User: What surface does this minibinder cover on its target, archaeal DNA-directed RNA polymerase subunit H?

Target: MPDGGKIDVSLNNLVPKHEVISKSEEDKLLEAIGIRKQQLPKLKVTDPQCKLLGAKIGDVVKISRTDMGPNYYYRRVVK

Starting binder: SEAEVERLAKRGIAELLRMFAEGASIEKIRRKLKSLSKRVARKVAQHILDMILKGKIKASKELKRQFFYLHQDIMQ

This is the structural model for those sequences.
């Protein structure tokens, strides 16, 4: 009984959260680290996660996991 | 255990903060993080990056930038 519904919900919770960060958060990140946006690792706009988000070229995406404790990393959306 | 991971992460954070204060090379910091379990290393690296983004770590811009890339590598 606990396996059927809980398993499906648990599997969905294991997918990393992708979110487009605000311009304000992006500016703070880039200034704190001292890099330009173009120096961020890349994520293709054709990536299924970009389609789900409605992300556009030039957006910065934060990718977060909570299954092993809070952790995140960043990628810039490109063609 | 969760408690042991937290204890080790707290110790690792303190060690990295000392390394930053001593002007350690990014390679020494990388070796330290690689010596930890993946779960502990991620907690340590995340905490340090959070401190960098909040302006709570006094270190050269270059070391902060190098650590950002190390953090991204650990998290991917």
């Amino acid at each position: 009984m606990p396996d059927g519904g809980k398993i499906d919900v648990s599997l969905n919770n294991l997918v990393p959260k992708h979110e487009v960060i605000s311009k304000s958060e992006e500016d703070k990140l880039l200034e704190a680290i001292g890099i330009r946006k173009q120096q961020l690792p890349k994520l293709k706009v054709t990536d299924p996660q970009c389609k789900l988000l409605g992300a556009k070229i030039g957006d910065v995406v934060k990718i977060s996991r909570t299954d092993m404790g809070p952790n995140y990393y960043y990628r810039r959306v490109v063609k | 255990s969760e408690a042991e991971v937290e204890r080790l992460a707290k110790r690792g954070i303190a060690e990295l903060l000392r390394m930053f204060a001593e002007g350690a090379s990014i390679e020494k910091i990388r070796r330290k993080l690689k010596s930890l379990s993946k779960r502990v290393a991620r907690k340590v690296a995340q905490h340090i990056l959070d401190m960098i983004l909040k302006g709570k770590i006094k270190a050269s811009k270059e070391l902060k930038r190098q650590f950002f890339y190390l953090h991204q590598d650990i998290m991917q």

Advisor: It covers a hydrophobic patch formed by the target's Leu29, Ile33, Ile35 and Leu40, along with the neighboring strand from Asn71 to Arg75. The 76-residue binder lays its third and fourth helices across both. All structures and binding changes described here are computed predictions, unconfirmed by measurement. Each step mutates the working design, meaning the best one so far.

User: Could Q76T boost binding to the target?

Advisor: No, predicted binding stays about level, so the working design is unchanged. The binder's terminal Gln76 rests against target Tyr73 and hydrogen bonds to target Arg75. Threonine keeps only the tyrosine contact, and binder Arg39 leaves target Met68. Neither loss seems to cost much.

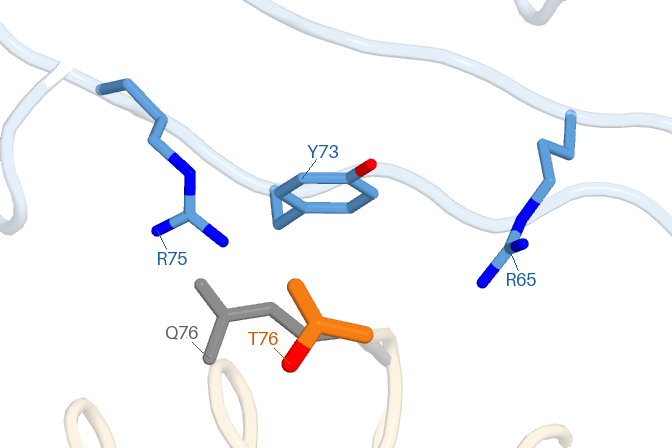
Q76T near target Arg65, Tyr73 and Arg75, with the old side chain gray, the new one orange and target residues blue. Only one of the repeated predictions is pictured each time, with dashes for its possible hydrogen bonds; the discussion ignores those that don't recur across predictions.

User: Rank F68L against the working design: which binds more strongly?

Advisor: The working design, by a wide predicted margin. Binder Phe68, on helix 4, nestles among target Ile33, Ile35, Leu40 and Tyr74. With leucine, the binder has no reliable modelled placement. Leucine is also hydrophobic, but presumably too small to span the patch as the ring does.

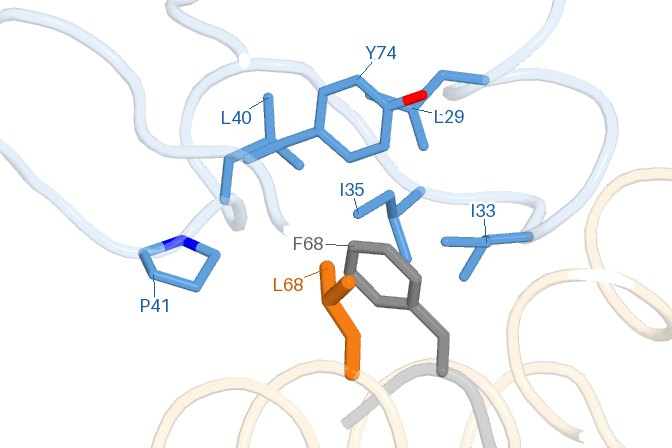
F68L with target Leu29, Ile33, Ile35, Leu40, Pro41 and Tyr74.

User: How would K64W change the interaction?

Advisor: It is predicted to weaken it, so lysine stays. Binder Lys64, on helix 4, only grazes target Ala32 and Ile33. Tryptophan does settle against Ala32, and that added contact doesn't explain the decline. Perhaps alanine offers too little surface to shelter such a large ring.

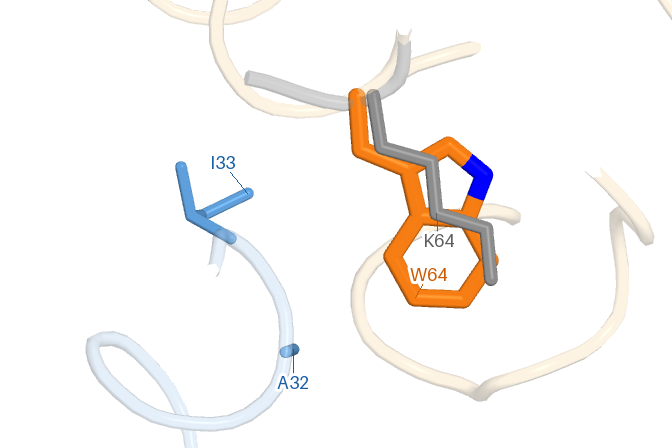
K64W beside target Ala32 and Ile33.

User: Could Q66E raise the binder's affinity?

Advisor: Yes, predicted binding improves, and Q66E joins the working design. Neither glutamine nor glutamate at this helix 4 position makes a lasting target contact, though binder Arg42 now leans on target Met68. The benefit is probably indirect: a negative charge might steady a helix rich in lysine and arginine.

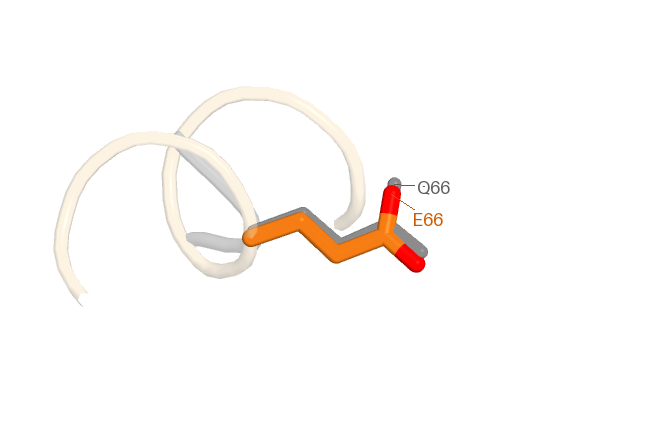
Q66E, with no target residue near enough to draw.

User: Which binds more strongly, R42E or the working design?

Advisor: Neither; they look equivalent in the predictions, and arginine stays. Binder Arg42, on helix 3, touches target Met68 but lies near the positive charge of target Arg65. Glutamate forms a salt bridge with that arginine instead. However, binder Lys38 now approaches the same positive charge, and binder Lys61 loses a salt bridge to target Glu31, so the effects may cancel.

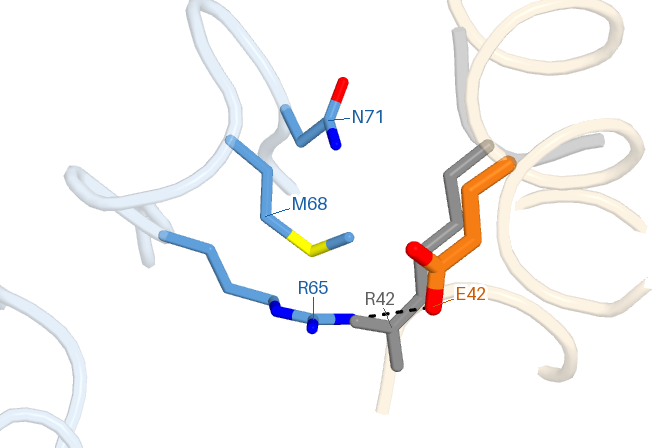
R42E with target Arg65, Met68 and Asn71.

User: What would Q72W do to the interaction?

Advisor: It is expected to change little, so it isn't adopted. Binder Gln72, on helix 4, lies against target Tyr73 and hydrogen bonds to the backbone of target Tyr74. Tryptophan does both and also reaches target Pro41. Nearby contacts shuffle, with binder Phe68 trading target Tyr74 for Pro41. There seems to be room for bulk here, but no net reward.

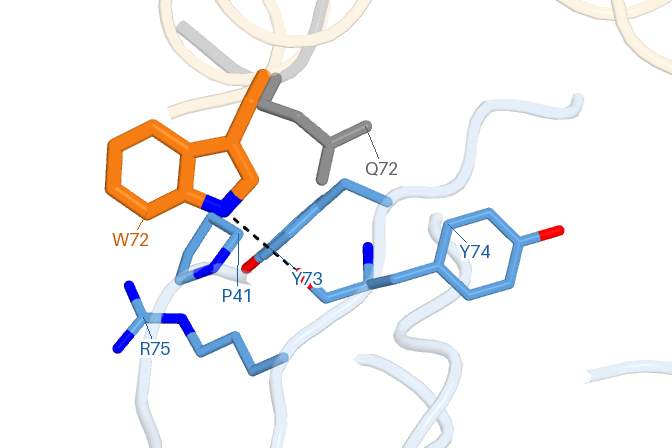
Q72W among target Pro41, Tyr73, Tyr74 and Arg75.

User: Could L53W strengthen binding?

Advisor: No, predicted binding falls sharply, and leucine stays. Binder Leu53, on helix 3, fits against target Leu29 and Ile33. Tryptophan keeps Leu29 but meets target Lys28 and Ala32 in place of Ile33, and binder Lys61 loses its salt bridge. The large ring probably cannot fit where leucine sits and disturbs the surrounding packing.

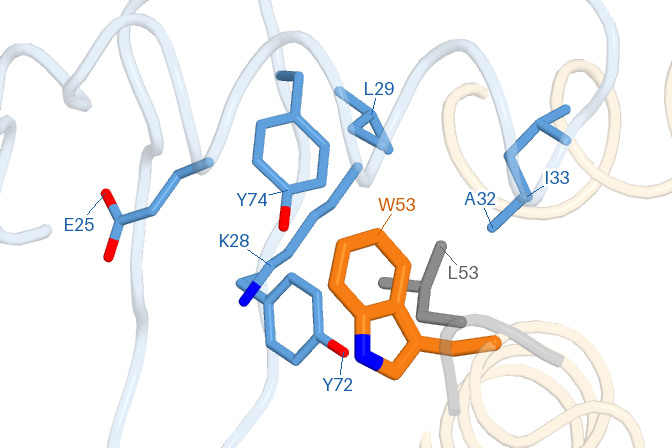
L53W with target Lys28, Leu29, Ala32, Ile33 and nearby residues.

User: How does Y69I rank against the working design?

Advisor: The working design is predicted to bind more strongly and is retained. Binder Tyr69, on helix 4, hydrogen bonds to the backbone of target Gln39. Isoleucine makes no persistent contact with the target. It lacks both the reach and the hydroxyl of tyrosine, which plausibly explains the loss.

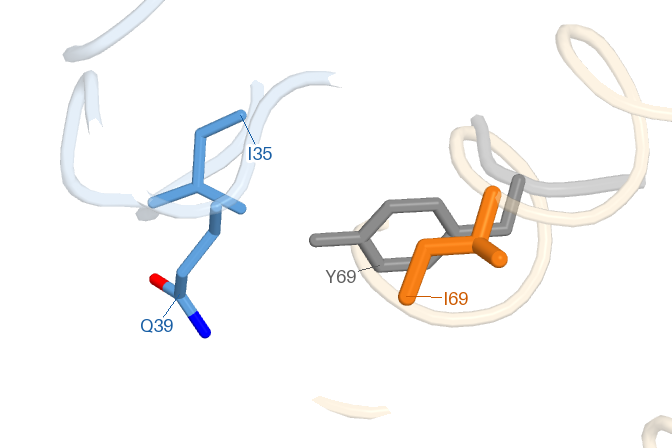
Y69I near target Ile35 and Gln39.

User: How would Q46F affect the interaction?

Advisor: It would weaken it, according to the predictions, so glutamine stays. Binder Gln46, on helix 3, sits against target Asn71 and Tyr72 and hydrogen bonds to both the backbone and side chain of that tyrosine. Phenylalanine keeps the packing and adds target Pro70, but cannot form those bonds. Extra surface seems a poor substitute for polar pairing along this strand.

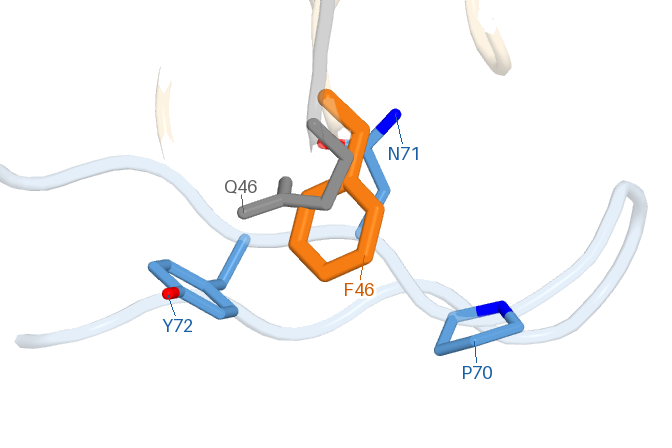
Q46F alongside target Pro70, Asn71 and Tyr72.

User: Could H71P improve binding?

Advisor: No, the computed binding is far weaker, and the mutation is dropped. Binder His71 hydrogen bonds to the backbone of target Tyr72, while proline has no stable contact. Proline also lacks the backbone hydrogen a helix needs and may distort helix 4. That would fit the wider disruption: binder Gln46 loses a hydrogen bond to target Tyr72, and binder Leu53 leaves target Leu29.

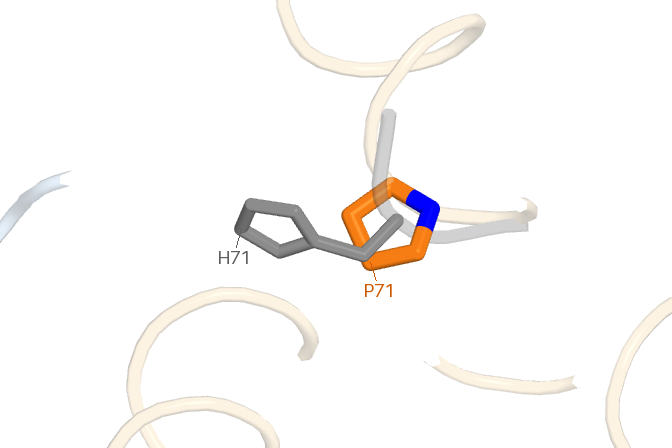
H71P with the old binder overlaid on the new pose and no target residue close enough to draw.

User: With Glu66 in place, which is stronger, F68L or the working design?

Advisor: The working design is again predicted to be much stronger. This time the leucine can be placed, and it touches only target Pro41, giving up the ring's contacts with target Ile33, Ile35, Leu40 and Tyr74. Binder Gln46 and Leu53 also lose contacts, suggesting that Phe68 helps seat both helices.

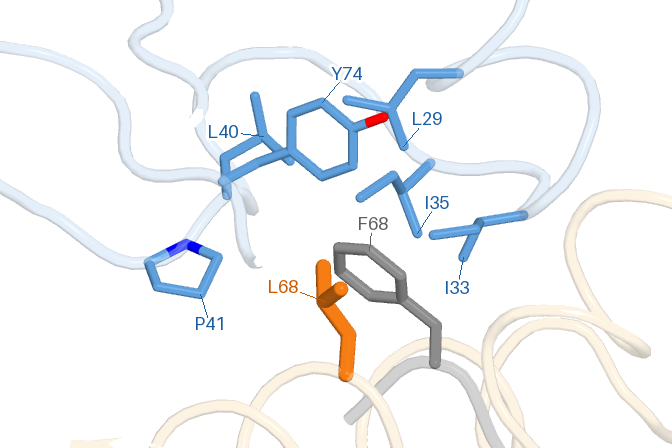
F68L amid target Leu29, Ile33, Ile35, Leu40, Pro41 and Tyr74.

User: How would F68M change the interaction?

Advisor: It is predicted to weaken it greatly, so binder Phe68 stays. Methionine yields no trustworthy bound arrangement, leaving no new contacts to compare. Since neither a flexible nor a branched hydrophobic side chain substitutes, the patch around target Ile33 and Ile35 appears to favor a broad, flat ring.

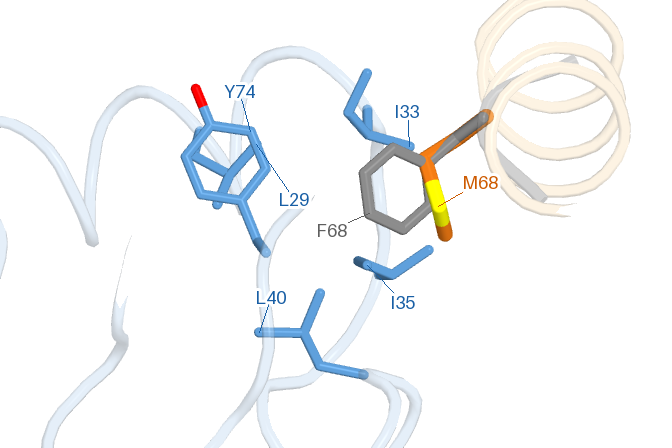
F68M with target Leu29, Ile33, Ile35, Leu40 and Tyr74.

User: Could L49F boost affinity?

Advisor: Yes, predicted affinity rises, and L49F is carried forward with Q66E. Binder Leu49, on helix 3, only brushes target Ile33 and Tyr72. Phenylalanine presses against target Tyr72 and Tyr74, while binder Phe68 shifts from target Tyr74 to Pro41. The ring probably fills space that leucine left open beside the tyrosines.

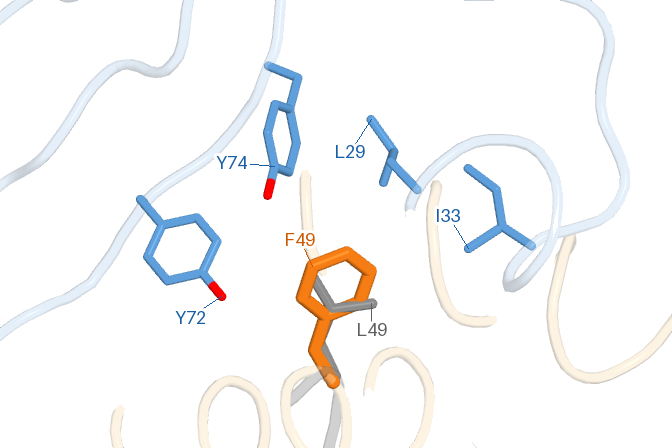
L49F with target Leu29, Ile33, Tyr72 and Tyr74.

User: Rank L17K against the working design: which binds better?

Advisor: Neither; their predicted binding is about equal, and leucine stays. Binder position 17 is on helix 1, where neither side chain holds a contact with the target. That likely explains why a new charge there makes so little difference.

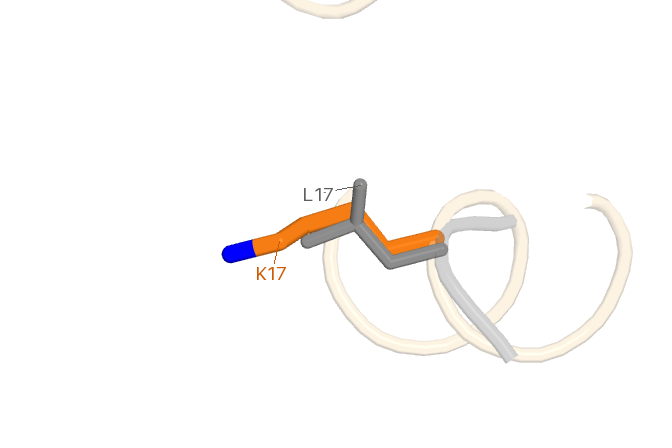
L17K, with no target residue within drawing range.

User: What would F49D do to binding?

Advisor: It is expected to weaken it severely, so the phenylalanine remains. Binder Phe49 lies against target Tyr72 and Tyr74, whereas the aspartate variant cannot be docked with any certainty. A likely reason is that it removes the aromatic packing and puts a charge in a largely nonpolar site, where shedding water is costly.

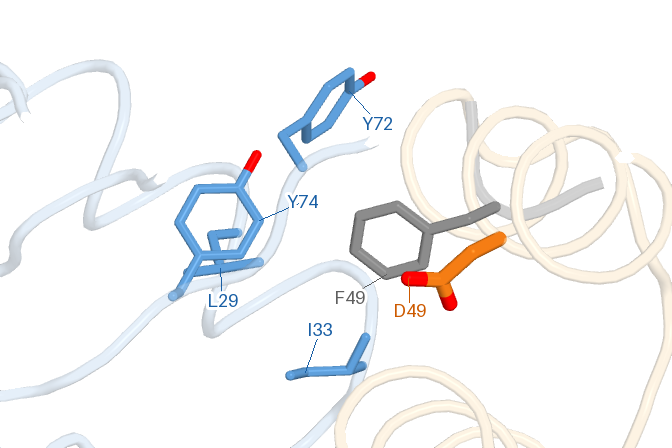
F49D near target Leu29, Ile33, Tyr72 and Tyr74.

User: Could I52V tighten binding?

Advisor: No, modelled binding stays about level, and isoleucine is kept. Binder Ile52, on helix 3, just skims target Ala32 and Ile33, and valine does the same. Trimming a carbon from such a marginal contact apparently matters little.

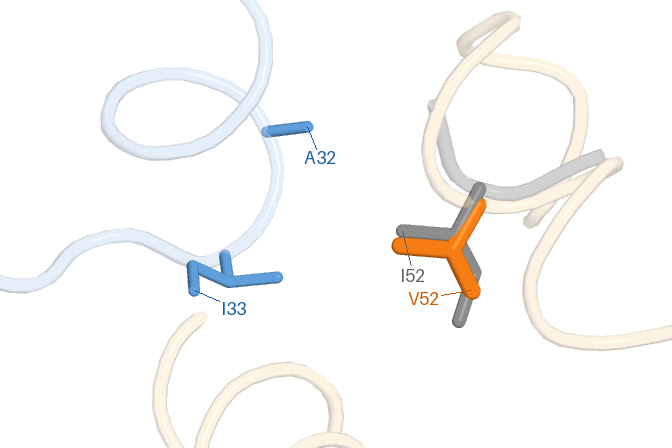
I52V beside target Ala32 and Ile33.

User: Between E2Y and the working design, which binds more strongly?

Advisor: The variant is predicted to be stronger and becomes the working design. Binder Glu2, on helix 1, has no regular target contact, but tyrosine rests on target Met68. Binder Val5 joins it there, and binder Arg39 gains a salt bridge to target Asp67. Aromatic rings pair well with methionine, so the gain plausibly comes from drawing helix 1 onto this target loop.

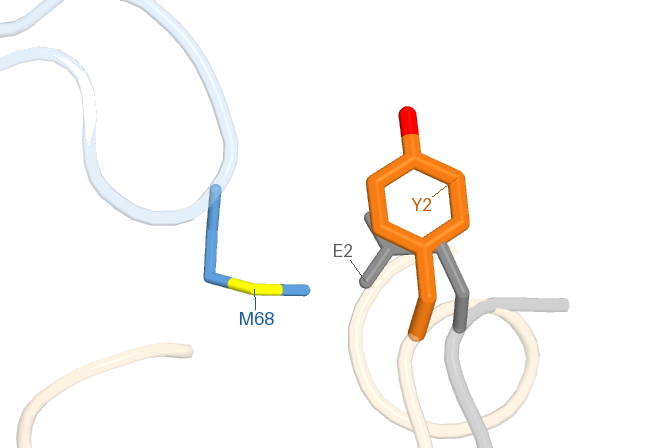
E2Y next to target Met68.

User: How would Q72N change the interaction?

Advisor: It is predicted to weaken it, so glutamine stays. Binder Gln72 now contacts target Pro41, Tyr73 and Tyr74. Asparagine keeps the hydrogen bond to the Tyr74 backbone but no longer packs against that residue. Since tryptophan is tolerated here in an earlier step, the shorter reach may be the problem.

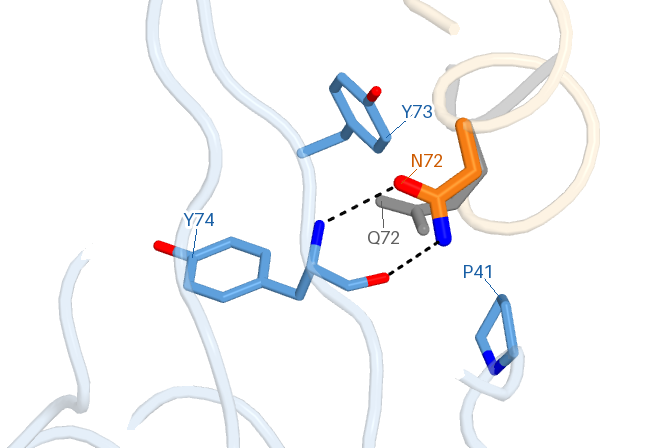
Q72N with target Pro41, Tyr73 and Tyr74.

User: Which design comes out best overall?

Advisor: The one carrying E2Y/L49F/Q66E, which is predicted to bind far better than the starting design, with a confidently modelled interface.

Final binder: SYAEVERLAKRGIAELLRMFAEGASIEKIRRKLKSLSKRVARKVAQHIFDMILKGKIKASKELKREFFYLHQDIMQ

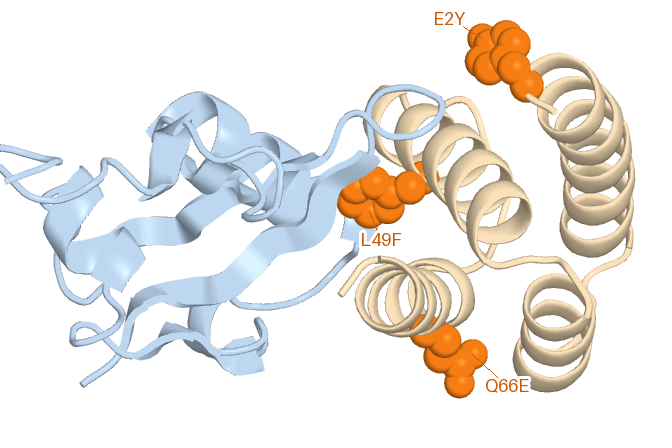
The whole final complex, with the target pale blue, the binder pale orange and the side chains of E2Y/L49F/Q66E as orange spheres.

User: What does this target want from a binder?

Advisor: The predictions favor a closely fitted hydrophobic center: binder Phe68 on target Ile33, Ile35, Leu40 and Pro41, binder Phe49 on target Tyr72 and Tyr74, and the smaller binder Leu53 on target Leu29.

Around it, they favor side chains that can hydrogen bond to the target's backbone, as binder Gln46, Tyr69, His71 and Gln72 do. Tyrosine at binder position 2 extends the interface to target Met68, and glutamate at binder position 66 seems to help indirectly.

They argue against leucine or methionine at binder position 68, aspartate at 49, tryptophan at 53 or 64, and proline at 71. They also disfavor shortening binder Gln72, or trading the hydrogen bonds of binder Gln46 and Tyr69 for purely nonpolar side chains.